A helical surface that mixes acidic, basic and nonpolar side chains poses an awkward problem: a binder must cover the greasy patches without stranding the charges between them. Here that surface belonged to a LysR family transcriptional regulator from Spirochaetales, and the binder was a nanobody. Nothing was tested at the bench; all structures and effects on binding were computed.

Target sequence: MDLDHRFGVRFTLKGSCGPFFGPGVVRLLCHIRSGLSLNKAAREMRMAYSKAWRIVKEAEKEFGFPLLESSIGGRDGGGSRLTSRGESVLDAYLLIEHQLLETAQRLYDQQLEPLLNPPK

Starting nanobody: QVQLVESGGGSVQAGGSLRLSCAASGSPLSNYVVGWFRQAPGKEREGVAALFGRFGITYYADSVKGRFTVSLDNAKNTVYLQMNSLKPEDTALYYCAADLGSFSLGLRPDEYDYWGQGTQVTVSA

Predicted starting complex, target first:
């Protein structure tokens, strides 16, 4: 925790084997939505391509639908892009995360910050 | 991958208005959280406003709330900062920045990966 920031919030979906969809995989999908292939997105995160592929496939398995699809004519290094349902899940996650942060900030300011900032 | 170019800075008297522009290339800004930041001499860079492009959600620093408005023109891939009722305290170098998926309210500069070069705003008394 950074001394400049008194709290943090992380939103993570849990599946049968623990967390499967949280900040890491979400950032990977954001890179892909911005126009990067899966391979390039993995490199931006300093992540092995095989790991990036595996965490996406595990999330797809838990959701029960594909998050990525191949570009038409794509091959080695070819494009991947989010499916329509992948876009929807990513949008829902990001909206939930921001609403959680906004609520947490309000509650922190009302409930905890006064106790930590003593009127001694 | 996105490249950002700010424009619209200048000198204005207190009470005046300016509109800053942040034009982007390489990717649609609707895929990003776009933040406006400023740095006055001797001070740390601070968040001014943020726009979560896909959602149309905005955040403002308390010091600018009601005076500044952030907006996105998707057709021009450009984010604007409309600054009204300017005060000498608003004098700073203004930057736009973009982030792919921050876990903040969008006002923390350390969470942004893509930055413009900055544009100077000077407000005289």
């Amino acid at each position: 925790m950074d001394l400049d920031h008194r709290f943090g919030v992380r939103f993570t979906l849990k599946g049968s084997c623990g967390p499967f969809f949280g900040p890491g995989v979400v950032r990977l999908l954001c890179h892909i939505r911005s126009g990067l292939s899966l391979n390039k997105a993995a490199r931006e995160m300093r992540m092995a391509y095989s790991k990036a592929w595996r965490i996406v496939k595990e999330a797809e398995k838990e959701f029960g639908f594909p998050l990525l699809e191949s570009s038409i004519g794509g091959r080695d290094g070819g494009g991947s892009r989010l499916t329509s349902r992948g876009e929807s899940v990513l949008d829902a996650y990001l909206l939930i995360e921001h609403q959680l942060l906004e609520t947490a900030q309000r509650l922190y300011d009302q409930q905890l910050e006064p106790l930590l900032n003593p009127p001694k | 991958q996105v490249q950002l170019v700010e424009s619209g800075g200048g000198s204005v008297q207190a009470g005046g208005s300016l509109r800053l522009s942040c034009a982007a290339s390489g990717s649609p800004l609707s895929n990003y959280v776009v933040g406006w930041f400023r740095q006055a001499p001797g001070k740390e860079r601070e968040g001014v406003a943020a726009l979560f492009g896909r959602f149309g959600i905005t955040y403002y620093a308390d010091s600018v709330k009601g005076r500044f408005t952030v907006s996105l023109d998707n057709a021009k891939n450009t984010v604007y900062l409309q600054m009204n009722s300017l005060k000498p305290e608003d004098t700073a170098l203004y930057y736009c920045a973009a982030d792919l998926g921050s876990f903040s309210l969008g006002l923390r500069p350390d969470e942004y990966d893509y930055w413009g070069q900055g544009t100077q705003v000077t407000v005289s008394a």

Residues are numbered sequentially along each chain, not by an antibody scheme. Each candidate carried mutations in the nanobody's binding loops (CDRs) and was compared with the parent, the best design up to that point.

The first candidate combined Y59→M in CDR2 with L100→I in CDR3, and its predicted affinity declined relative to the parent. Y59 had packed against and hydrogen-bonded to the target's E102, while L100 lay on the target's C30 and H31. Methionine lacks tyrosine's hydroxyl, but the candidate could not be placed reliably, so the cause remained uncertain.

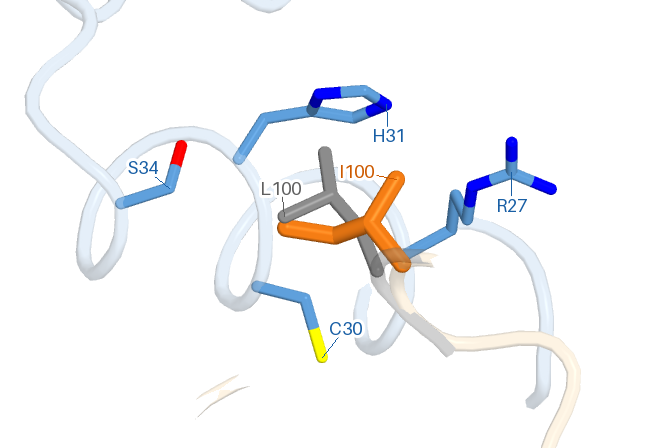
L100→I near the target's R27, C30, H31 and S34, with the old side chain gray, the new one orange and target residues blue. Each close-up shows one of several predicted models, with close polar atoms joined by dashes; the text counts only contacts that most of the models share.

Introduced together, Y59→W and the CDR3 mutation F103→K greatly improved predicted binding. Tryptophan exchanged the contacts with the target's E102 for packing on its H98, a natural partner for a broad ring. F103 had only grazed the target, and K103 sat near the like-charged target R27. The binder's D99 lost its salt bridge to R27, but S102 gained a hydrogen bond there, and R108 and D110 engaged the target's R6. Neither mutation could be credited alone, and both entered the parent.

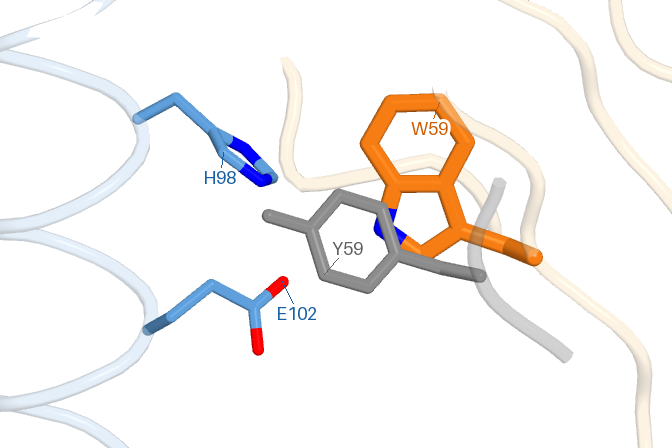
Y59→W beside the target's H98 and E102.

With S104→L in CDR3, the binder was expected to track the parent closely. Serine had skimmed the target's L101, whereas leucine packed on both L101 and H98. Meanwhile the binder's Q1 lost contact with the target's S34 and L36, perhaps offsetting the gain. Serine stayed.

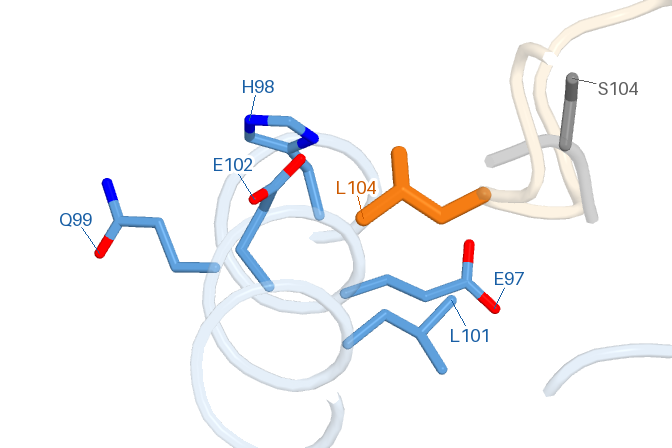
S104→L among the target's E97, H98, Q99, L101 and E102.

Carrying L100→M and D110→E, both in CDR3, the nanobody was predicted to bind less readily. Methionine kept leucine's contacts with the target's C30 and H31, but glutamate did not keep aspartate's salt bridge to the target's R6. Conserving a charge need not conserve its geometry, although either mutation might have been responsible.

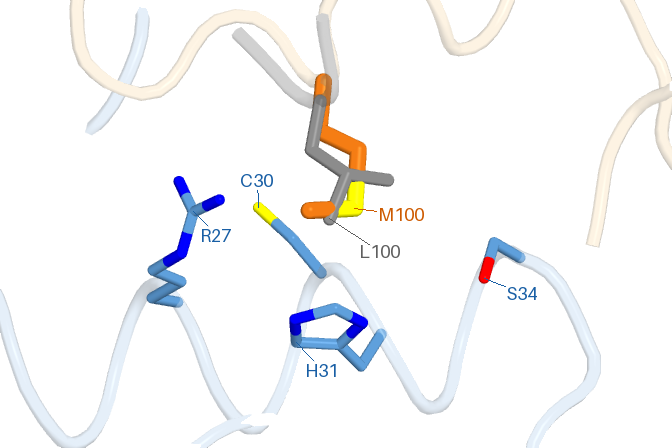
L100→M beside the target's R27, C30, H31 and S34.

The F52→W candidate, altered in CDR2, was modelled as a better binder than the parent. Phenylalanine had scarcely reached the target's L94; the larger indole packed on both L94 and H98, plausibly burying more nonpolar surface. This single mutation was carried forward.

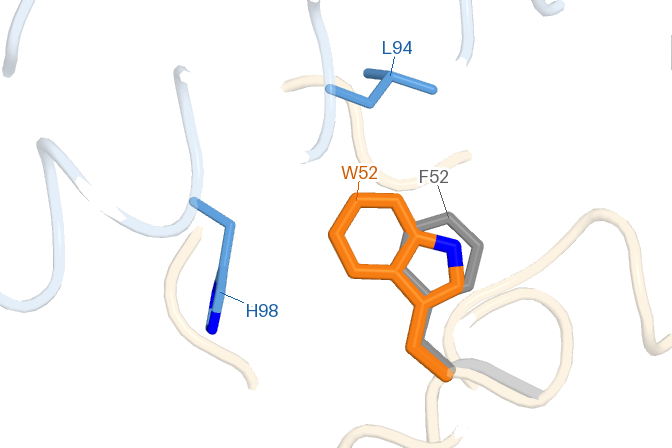
F52→W with the target's L94 and H98.

When W52→H and K103→R were introduced, predicted binding weakened sharply. The smaller, more polar histidine made no lasting contact, and arginine, like lysine, remained near the target's positive R27. The binder's R54 also lost a salt bridge to the target's E87, and W59 a hydrogen bond it had by then formed with the target's E102. The pattern suggested that position 52 needed a large ring.

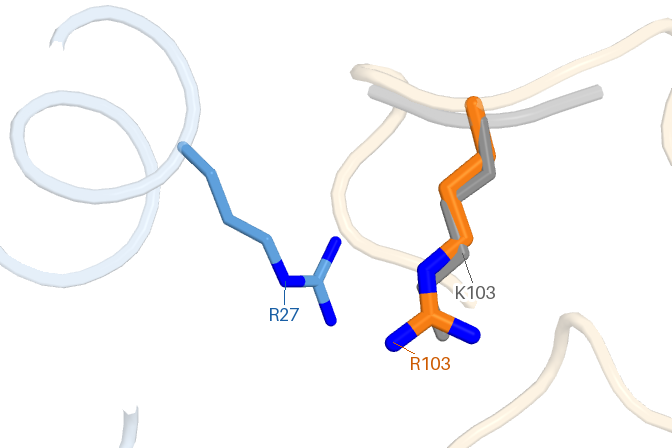
K103→R near the target's R27.

In silico, affinity fell with N31→S in CDR1 and I57→N in CDR2. N31 had hydrogen-bonded to the backbone of the target's R33; serine rested on the neighbouring S34 instead. Position 57 gave up its packing on the target's H98, so a polar and a nonpolar contact disappeared together.

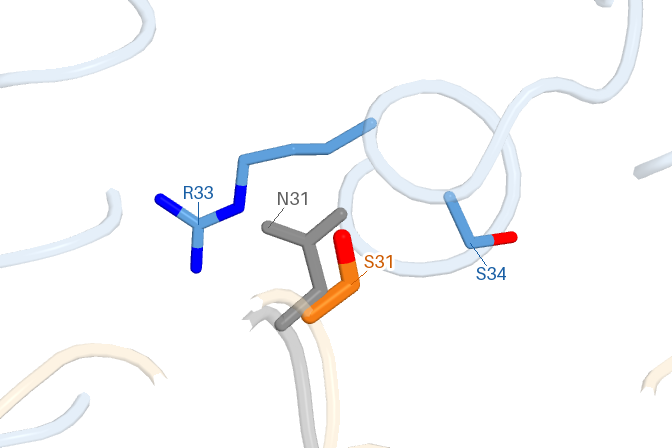
N31→S beside the target's R33 and S34.

Together, Y32→L in CDR1 and R108→E in CDR3 severely impaired computed binding. Y32 had brushed the target's S34, and R108 had packed against the target's R6 despite their shared charge. Glutamate might seem the better partner for R6, but no dependable pose emerged, and the contacts left the result unexplained.

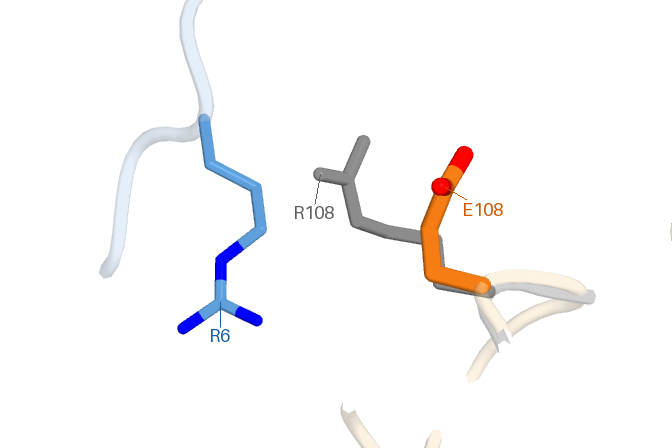
R108→E near the target's R6, with the candidate laid onto the parent's pose.

With R54→N and F55→I in CDR2, the binder was expected to underperform the parent by a wide margin. R54 had formed salt bridges with the target's E87 and D91, while F55 covered its D91, L94 and L95. The mutations removed a charge and an aromatic ring at once, and the resulting pose was uncertain.

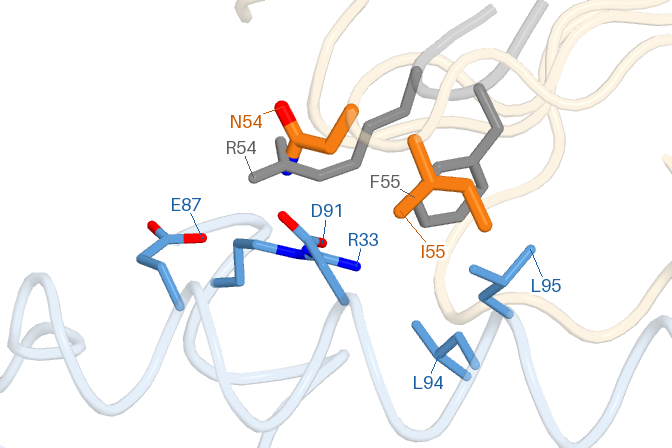
R54→N and F55→I near the target's R33, E87, D91, L94 and L95.

Given V33→I in CDR1 and S102→V in CDR3, the nanobody was predicted to bind more readily. Position 33 made no stable contact before or after. Valine turned serine's glancing contacts into packing on the target's P23 and R27, both of which offer aliphatic carbon. The binder's K103 left R27 for the vicinity of the target's R10, packed on P23 and hydrogen-bonded through its backbone to the target's E97. Valine was the likelier cause, though not isolated, and both mutations joined the parent.

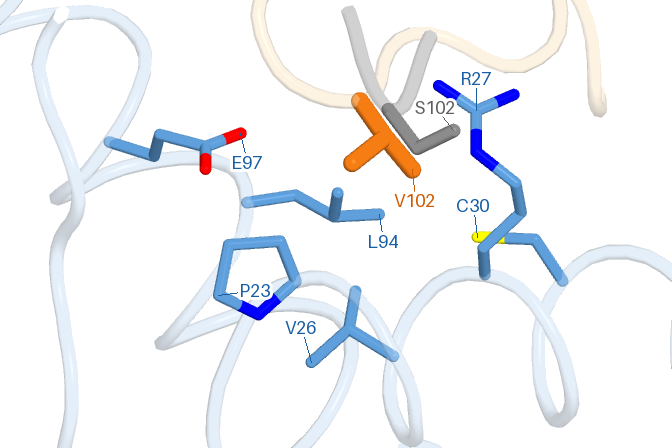
S102→V among the target's P23, V26, R27, C30, L94 and E97.

The candidate with N31→R and D110→S was modelled as a far worse binder. Position 110 had no persistent contact in either design. Where N31 had packed on the target's R33, arginine added hydrogen bonds to R33 and a salt bridge to the target's E87. However, the pose shifted, R54 came away from R33, and the binder's S27 lost its hydrogen bond to the target's S34. The new bonds may have come at the expense of the overall fit.

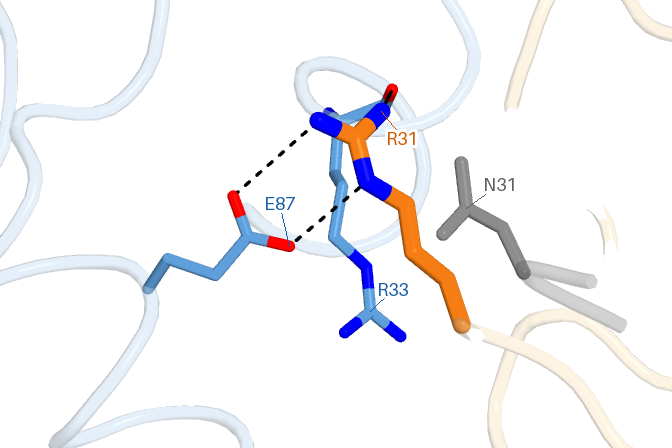
N31→R with the target's R33 and E87.

When R54→G and V102→G were introduced, predicted binding dropped steeply. Glycine replaced neither R54's salt bridges nor V102's packing on the target's P23 and R27. Its flexibility may also have loosened both loops.

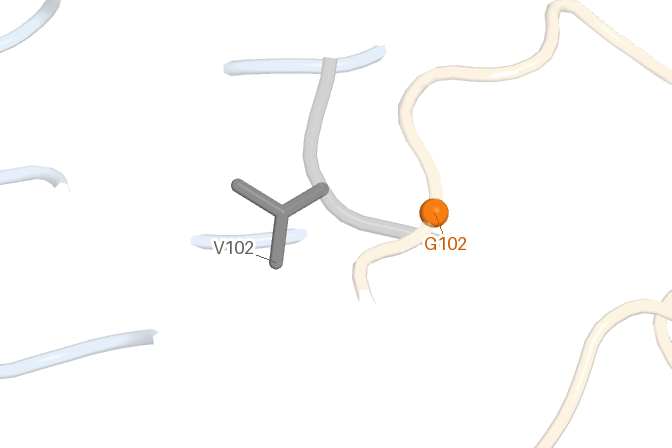
V102→G with the parent laid onto the new pose, where no target residue is close enough to be drawn.

In silico, S104→D lowered affinity drastically. Aspartate pressed on the target's L101, which serine had hardly met, and the binder's N31, W59 and V102 each lost a contact. Since leucine had been tolerated here in an earlier parent, the likely penalty was a carboxylate held against a nonpolar surface rather than added bulk.

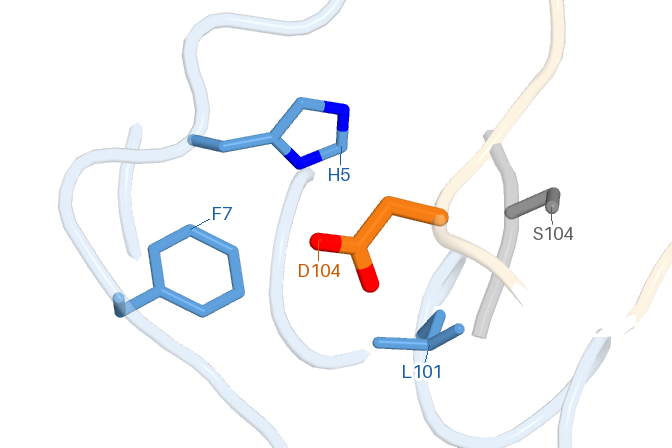
S104→D near the target's H5, F7 and L101.

On its own, R54→G severely impaired predicted binding. The salt bridges to the target's E87 and D91 vanished, along with packing on its R33, and new contacts by the binder's Q1, W52 and D113 did not compensate. Pairing with two acids evidently outweighed arginine's nearness to the positive R33.

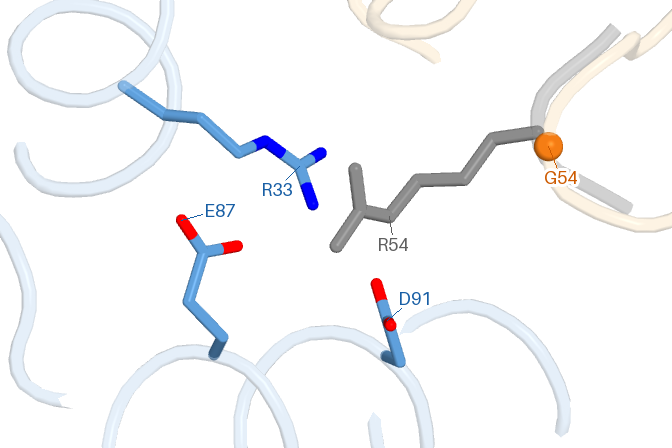
R54→G beside the target's R33, E87 and D91.

With F55→N and L100→I, the binder was expected to fall far behind the parent. Asparagine only grazed the target's L95, abandoning phenylalanine's packing on D91, L94 and L95. Isoleucine kept the target's C30 and H31 and added R27. The missing ring was the more obvious suspect, though K103 also came off the target's P23.

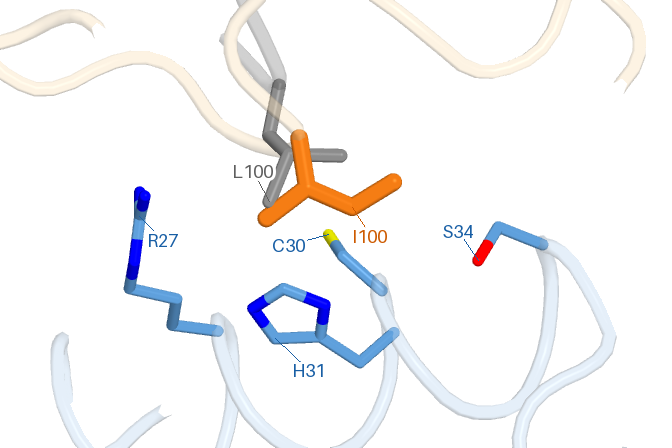
L100→I with the target's R27, C30, H31 and S34.

Bearing V102→S and K103→F, the nanobody was predicted to bind much less readily. Both restored starting residues. Serine reverted to glancing contacts, while phenylalanine kept the backbone bond to the target's E97 and packed on its G8, V9, E97 and L101. Neither held the target's P23, a loss that the new packing apparently could not repay.

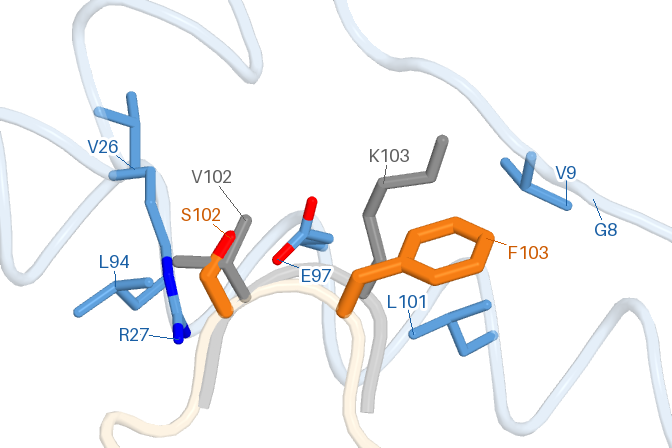
V102→S and K103→F among the target's G8, V9, V26, R27, L94, E97 and L101.

The best design overall carried V33→I, F52→W, Y59→W, S102→V and F103→K. Its interface was modelled with confidence, and it was predicted to bind far better than the starting nanobody.

Final nanobody: QVQLVESGGGSVQAGGSLRLSCAASGSPLSNYIVGWFRQAPGKEREGVAALWGRFGITWYADSVKGRFTVSLDNAKNTVYLQMNSLKPEDTALYYCAADLGVKSLGLRPDEYDYWGQGTQVTVSA

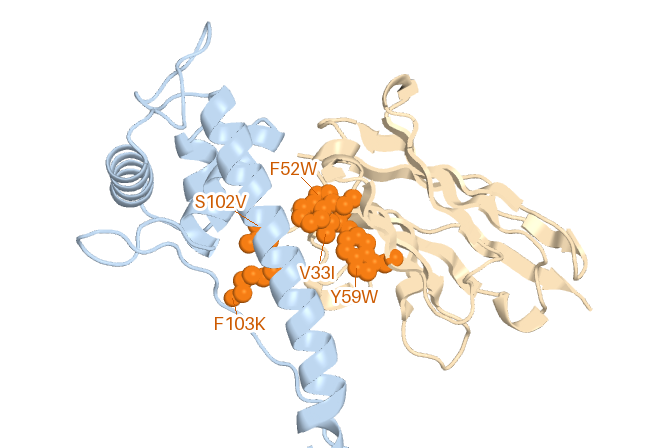
The final complex, with the target pale blue, the binder pale orange and side chains that differ from the start as orange spheres.

For this target, the predictions favored arginine at binder position 54, bridging the target's E87 and D91, flanked by large nonpolar side chains: W52 and F55 over the target's L94 and L95, and I57 and W59 on its H98. In CDR3 they favored L100 on the target's C30 and H31, and compact, nonpolar V102 with K103 at its P23. L105, never varied, covered the target's L101, E102 and Q105. Support was most direct for R54 and W52, whose positions were mutated singly; the other preferences rested on paired mutations. The predictions disfavored a negative charge at 104 and, less certainly, smaller or more polar replacements for the CDR2 rings or a long, charged side chain at 31.